Residue replacements in a nanobody designed against HPr

The target was HPr, the phosphocarrier protein of the phosphotransferase system, from Eubacteriales.

Target sequence: MERKVTIVNASGLHARPAGMFVKKASEFKSSVEIEFNGKKINAKSIMGVMSLGLAKGNEIKIIANGEDAQSALDALVALVESGFGE

Starting nanobody, numbered sequentially along the chain: QVQLQESGGGLVQAGGSLRLSCAASGRTSSIIAVGWFRQAPGKEREFVATVFWEDGLAVYADFVKGRFTLSRDNAKNMVYLQMNSLKPEDTAVYYCGALTKDVGGFGEGYYDYWGQGTQVTVSS

Backbone model:
Amino acid sequence: MERKVTIVNASGLHARPAGMFVKKASEFKSSVEIEFNGKKINAKSIMGVMSLGLAKGNEIKIIANGEDAQSALDALVALVESGFGE
Amino acid sequence: QVQLQESGGGLVQAGGSLRLSCAASGRTSSIIAVGWFRQAPGKEREFVATVFWEDGLAVYADFVKGRFTLSRDNAKNMVYLQMNSLKPEDTAVYYCGALTKDVGGFGEGYYDYWGQGTQVTVSS
């Protein structure tokens, strides 16, 4: 199960937004990955998420597999679209 | 400006628990996050966990796997790392560091202030 979303906050996925994303993803039992520019990383790994170098305007694919995958995607897309409170 | 002092290290048998403390003093209002790193002999300093001061948001390195819990007490300017199910490979000097600027990462180079370290030794 997957969803595309665009980074909207000015700072992108810097330390705090990346931490918020990882924490939210970790609340779900489903596996969660991010794909960007041919890289696919574990969205529950802070070092993995930071490795993508995501900035405002970057489009990413969020991939979830498991029983709560729809709920995970809904929550993570909403978090990204909110701009991480920026 | 910000001073950090670790405590709570020591010798413990495998499977045991330790609680590390990081006491912050000085201009503590400037602290954005406090993190824990560890360094074993001959290895690079390794990220363990960090907690954001304002709301208690905590993030952990993958190797933690739920064994460590990070918490903070803003009234006392304390951060605690509860370490459970300790393994010999957890043996290291543990450092706390303070992030006082809004920056782009969790690598050790982003933390402005460091404690002196506390030794954790896990025997088999």
């Amino acid at each position: 199960m997957e969803r595309k979303v665009t980074i909207v906050n000015a700072s992108g996925l810097h330390a705090r937004p990346a931490g918020m994303f990882v924490k939210k993803a970790s609340e779900f039992k489903s596996s969660v990955e991010i794909e960007f520019n041919g890289k696919k990383i574990n969205a529950k790994s802070i070092m993995g998420v930071m490795s993508l170098g995501l900035a405002k305007g970057n489009e990413i694919k969020i991939i979830a597999n498991g029983e709560d995958a729809q709920s995970a995607l809904d929550a993570l897309v909403a978090l990204v679209e909110s701009g991480f409170g920026e | 400006q910000v001073q950090l002092q670790e405590s709570g290290g020591g010798l413990v048998q495998a499977g045991g628990s330790l609680r590390l403390s990081c006491a912050a003093s000085g201009r503590t209002s400037s602290i954005i996050a406090v993190g824990w790193f560890r360094q074993a002999p001959g290895k690079e300093r390794e990220f363990v966990a960090t907690v954001f001061w304002e709301d208690g948001l905590a993030v952990y390195a993958d190797f933690v796997k739920g064994r460590f819990t990070l918490s903070r007490d803003n009234a006392k300017n304390m951060v605690y790392l509860q370490m459970n199910s300790l393994k010999p490979e957890d043996t290291a000097v543990y450092y706390c560091g303070a992030l006082t600027k809004d920056v782009g990462g969790f690598g050790e180079g982003y933390y402005d202030y460091w404690g002196q370290g506390t030794q954790v030794t896990v025997s088999s």

Nothing was measured in the laboratory: all structures were computed, and each effect was judged from the predicted interface.

(1) The first trial introduced p.Phe106Val into the binder's CDR3, where Phe106 lay against target Ala15, Ile46 and Met50. With this replacement, predicted affinity fell below that of the starting design, which remained the reference. The variant could not be placed reliably on the target. Valine was probably too short to cover the nonpolar patch spanned by the phenyl ring.

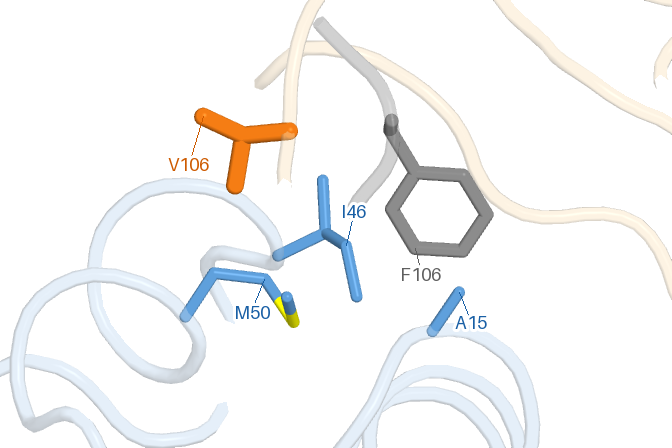
Replacement p.Phe106Val beside target Ala15, Ile46 and Met50, with the old side chain gray, the new one orange and target residues blue. Each close-up shows one of several predicted models, with close polar atoms joined by dashes; the text follows the consensus of the predictions, so the two can differ.

(2) This trial combined p.Gly104Pro and p.Asp112Ala in CDR3. Gly104 grazed target His14, Ala15 and Met50, whereas Asp112 had no persistent contact. The modelled interaction gained strength, and the variant became the reference. Neither new residue engaged the target steadily, but the binder shifted. Its framework residues Phe37 and Phe47 now met target Met47, and its Phe52 reached target Gly19. Binder Asp62 lost its hydrogen bond to target Ser45, and binder Phe106 its packing against target Ala15 and Ile46. Proline may have restricted the loop's shape, although the two replacements were not separated.

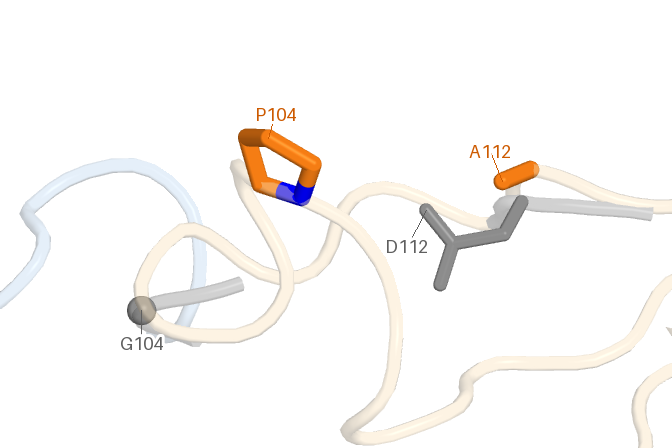
Replacements p.Gly104Pro and p.Asp112Ala, with no target residue near enough to be drawn.

(3) The replacements were p.Val59Tyr in CDR2 and p.Glu108Ser in CDR3. Val59 rested against target Gly19, Val22 and Ile46, while Glu108 lightly touched target Met50, Ser51 and Gly53. The complex was predicted to bind far less tightly than the reference, and the pair was discarded. No dependable binding geometry emerged. Tyrosine may have been too bulky to sit against the target helix at Gly19, but a contribution from p.Glu108Ser could not be excluded.

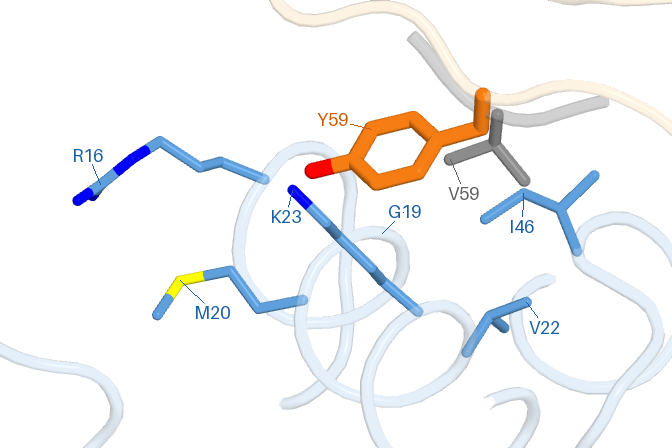
Replacement p.Val59Tyr with target Arg16, Gly19, Met20, Val22, Lys23 and Ile46.

(4) Replacement p.Tyr111Asn altered a CDR3 residue that leaned on target Met47. Binding was expected to be much weaker than that of the reference, so Tyr111 was kept. The variant's position on the target was uncertain. Aromatic rings pair well with methionine, and the small, polar asparagine presumably could not supply the same surface.

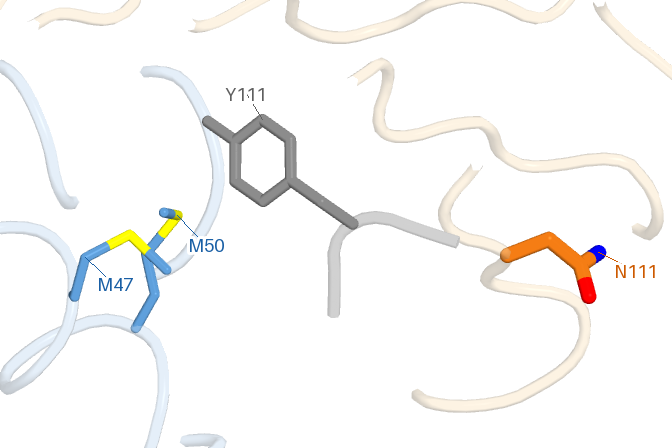
Replacement p.Tyr111Asn with target Met47 and Met50.

(5) This trial paired p.Gly109Leu with p.Tyr111Ser in CDR3. Gly109 brushed target Met47 and Met50, and Tyr111 lay against the former. Compared with the reference, the variant showed a large loss of predicted affinity and was set aside. Its contacts could not be assigned. Removing the ring may have been sufficient, as in trial 4, leaving the effect of the leucine unknown.

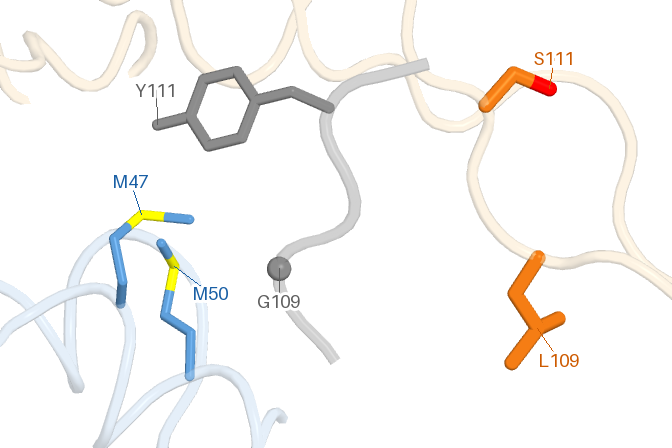
Replacements p.Gly109Leu and p.Tyr111Ser with target Met47 and Met50.

(6) Replacement p.Gly105Ser affected a CDR3 residue with no stable target contact. When it was put into the binder, predicted affinity roughly held, and the reference was unchanged. Ser105 also made no lasting contact, which suggested room for a small side chain. Elsewhere, binder Leu57 lost its packing against target Lys23 at no evident cost.

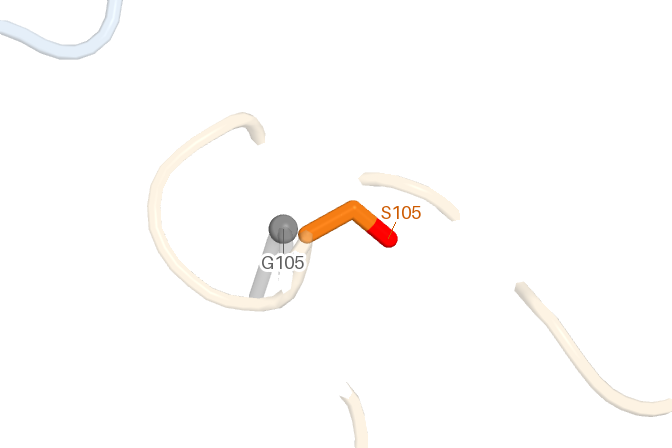
Replacement p.Gly105Ser, with no target residue within drawing range.

(7) Replacement p.Val59Pro changed the CDR2 valine seated against target Gly19, Val22 and Ile46. The computed interaction lost much of its strength relative to the reference, which was retained. No reliable complex was obtained. Although nonpolar and close to valine in size, proline lacks a backbone amide hydrogen and may have distorted the strand.

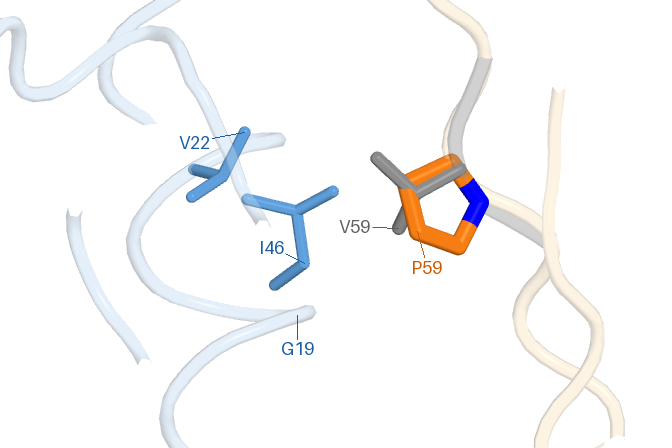
Replacement p.Val59Pro with target Gly19, Val22 and Ile46.

(8) Replacement p.Val59Gly removed the same side chain from its place against target Gly19, Val22 and Ile46. The modelled complex bound far less tightly than the reference, and Val59 stayed. The binding mode was unresolved. Together with trials 3 and 7, this suggested a need for a compact nonpolar side chain that also favors an extended backbone.

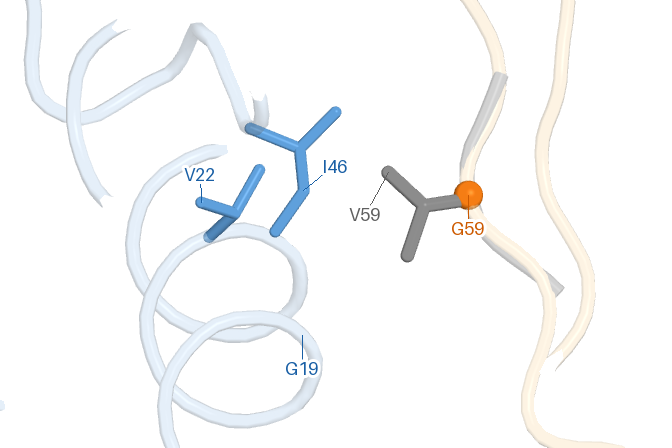
Replacement p.Val59Gly with target Gly19, Val22 and Ile46.

(9) This trial introduced p.Trp53Leu and p.Glu54Lys into CDR2. Trp53 had no consistent target contact, and Glu54 only skimmed target Arg16. Binding was expected to be stronger than before, and both replacements entered the reference. Neither new side chain held a contact. However, binder Tyr110 now packed against target His14 and hydrogen-bonded to it, and binder Phe106 reached target Gly53, while binder Phe52 ceased to pack against target Gly19. The benefit appeared indirect and could not be assigned to either replacement alone.

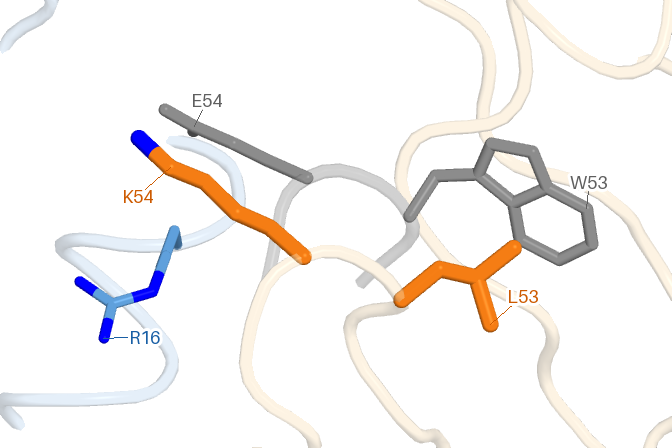
Replacements p.Trp53Leu and p.Glu54Lys with target Arg16.

(10) Replacement p.Asp55Tyr changed the CDR2 residue that formed a salt bridge with target Arg16. Relative to the reference, the binder showed a large loss of computed affinity, so Asp55 was retained. No trustworthy placement was found. The likely cause was the loss of the negative charge that complemented the arginine, for which a neutral ring was a poor substitute.

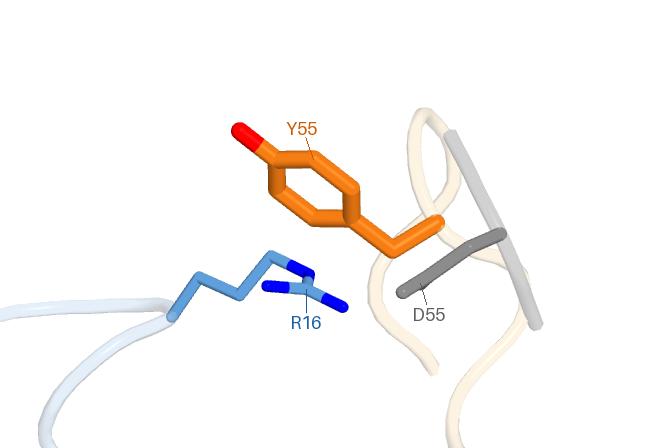
Replacement p.Asp55Tyr with target Arg16.

(11) The replacements were p.Tyr110Ile and p.Tyr111Arg in CDR3. Tyr110 hydrogen-bonded to target His14 and lay against both it and target Met50, while Tyr111 by now only grazed target Met47. When both were introduced, predicted affinity fell sharply, and the reference stood. The variant had no well-defined orientation on the target. Isoleucine could not supply the hydrogen bond, and arginine placed a charge near a nonpolar surface; either might have been responsible.

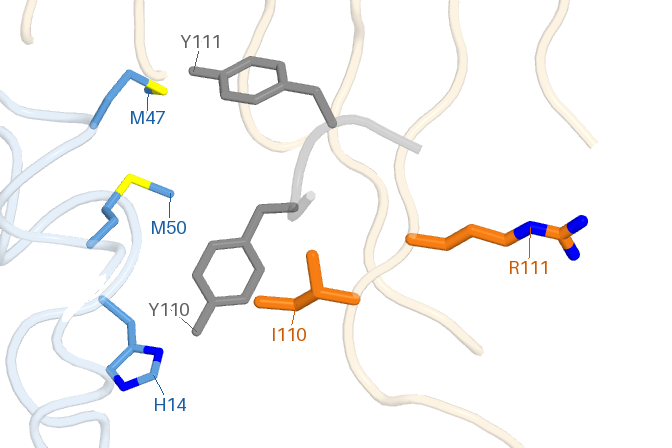
Replacements p.Tyr110Ile and p.Tyr111Arg with target His14, Met47 and Met50.

(12) This trial combined p.Leu57Ile and p.Val59Pro in CDR2. Leu57 covered target Gly19, Met20 and Lys23, and Val59 met target Gly19 and Ile46. The predicted interaction lost considerable strength against the reference, and neither replacement was kept. No contacts could be established. Because p.Val59Pro alone had caused a large predicted loss in trial 7, the result said little about isoleucine at position 57.

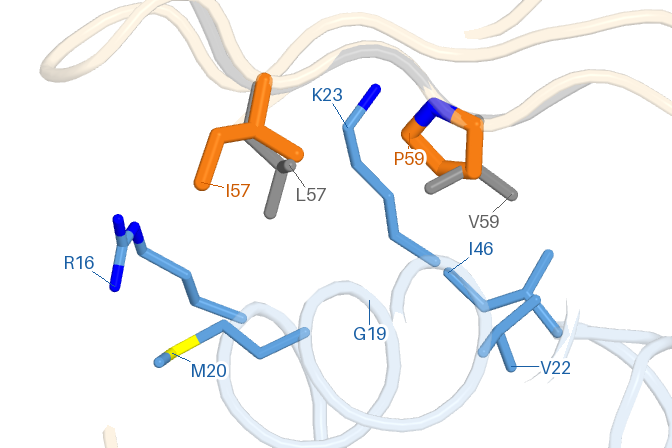
Replacements p.Leu57Ile and p.Val59Pro with target Arg16, Gly19, Met20, Val22, Lys23 and Ile46.

(13) Replacements p.Leu99Asn and p.Tyr110Val were made in CDR3. Leu99 had marginal contact with target Ala15 and Met50, and Tyr110 lay against target His14 and Met50, hydrogen-bonding to the histidine. The complex was predicted to bind much less tightly than the reference, which was kept. Asn99 still brushed target Ala15, Val110 packed against target Met50, and binder Phe52 regained target Gly19. Position 110 no longer engaged target His14, a plausible cause, although the polar asparagine might also have unsettled the loop.

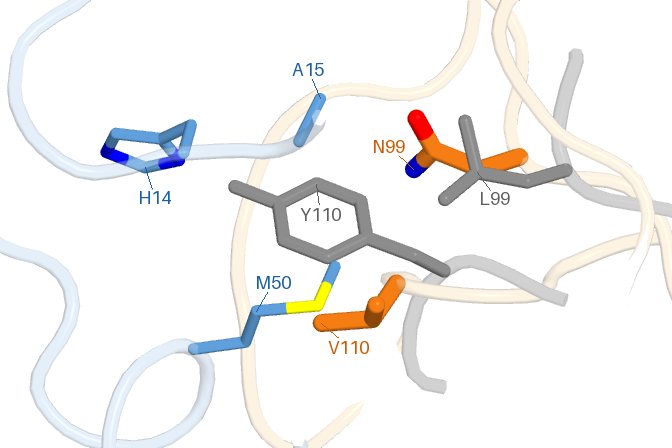
Replacements p.Leu99Asn and p.Tyr110Val with target His14, Ala15 and Met50.

(14) This trial joined p.Phe52Thr in CDR2 with p.Tyr110Phe in CDR3. Phe52 contacted target Ala15, Arg16 and Ile46, and Tyr110 engaged target His14 and Met50. Binding was expected to be far weaker than that of the reference, and the pair was dropped. The arrangement of the complex was uncertain. Threonine offered much less packing surface, and phenylalanine lacked tyrosine's hydrogen-bonding hydroxyl, so either change could have contributed.

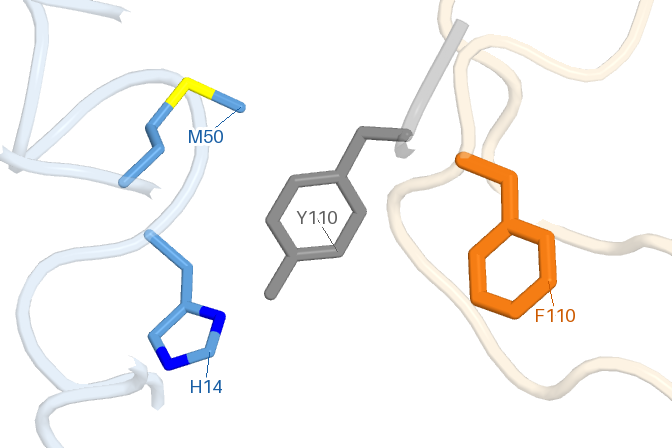
Replacement p.Tyr110Phe with target His14 and Met50.

(15) Replacement p.Ile32Tyr altered a CDR1 residue with no sustained target contact. In comparison to the reference, the variant showed a large gain in predicted affinity and took its place. Tyr32 touched target Arg16 only lightly, but the binder moved. Its Asp62 again packed against and hydrogen-bonded to target Ser45, and its Asp102 gained a hydrogen bond to the backbone of target Ala15. Binder Phe37 and Phe47 lost their packing against target Met47, and Phe47 also that against target Ile46. The tyrosine probably acted by favoring this orientation more than through its own contact.

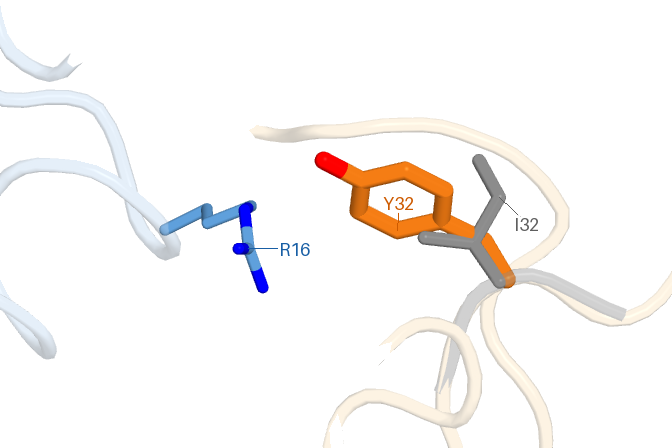
Replacement p.Ile32Tyr with target Arg16.

(16) The replacements were p.Thr100Glu and p.Gly105Ser in CDR3. Thr100 made no regular contact, and Gly105 now skimmed target Ala15 and Met50. With both in the binder, predicted affinity stayed about level, and neither was adopted. Glu100 did not engage the target, and Ser105 just reached target Met50. Binder Asp102 gained packing against target Arg16 while binder Asp62 lost packing against target Ser45, changes that may have offset each other.

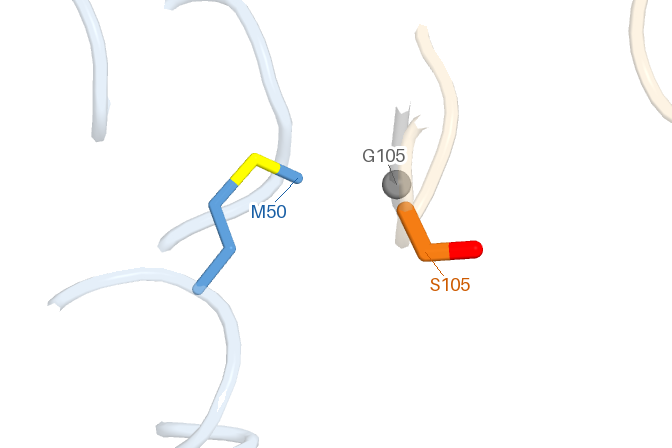
Replacement p.Gly105Ser with target Met50.

(17) This trial paired p.Thr100Glu with p.Lys101Arg, at CDR3 positions lacking persistent target contacts. The modelled interaction kept approximately the strength of the reference, which was not replaced. Neither new residue acquired a steady contact, although binder Asp102 again packed against target Arg16. Both side chains probably faced away from the interface.

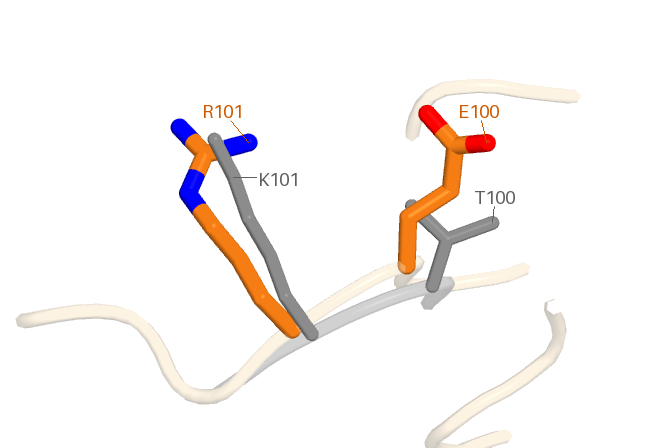
Replacements p.Thr100Glu and p.Lys101Arg, with no target residue close enough to be shown.

The best design overall was that of trial 15, carrying p.Ile32Tyr, p.Trp53Leu, p.Glu54Lys, p.Gly104Pro and p.Asp112Ala. It was predicted to bind far more strongly than the starting design, and its interface was modelled with confidence.

Final sequence: QVQLQESGGGLVQAGGSLRLSCAASGRTSSIYAVGWFRQAPGKEREFVATVFLKDGLAVYADFVKGRFTLSRDNAKNMVYLQMNSLKPEDTAVYYCGALTKDVPGFGEGYYAYWGQGTQVTVSS

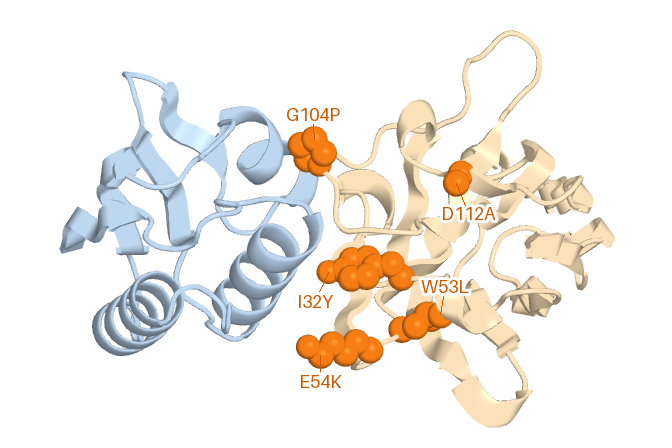
The whole final complex, with the target pale blue, the binder pale orange and side chains differing from the start as orange spheres.

The predictions favored a binder that covered the largely nonpolar helical face of HPr and paired with the polar groups around it. In CDR2, this meant an acidic Asp55 opposite target Arg16 and a compact, nonpolar Val59 against target Gly19 and Ile46. In CDR3, it meant a large aromatic Phe106 over target Ala15, Ile46 and Met50. Single replacements supported each of these preferences. The binder's aromatic Phe52, on target Ala15 and Arg16, and aliphatic Leu57, on target Gly19, Met20 and Lys23, also carried the interface but were changed only in pairs.

Binder Pro104 lay against target His14. Hydrogen bonds linked binder Asp62 to target Ser45, binder Asp102 to the target backbone at Ala15 and Arg16, and the backbone of binder Val103 to that of target Ala15. The predicted gains came from positions with little direct contact at the time, most clearly tyrosine at binder position 32, and coincided with rearranged contacts elsewhere.

Within the binder, the predictions disfavored glycine, proline and possibly bulky residues at position 59, loss of the charge at 55, and a small side chain at 106. They also favored keeping Tyr111 and, on evidence from paired replacements only, Tyr110, although neither was among the main final contacts. The replacements tried at positions 100, 101 and 105 were tolerated but brought no predicted benefit.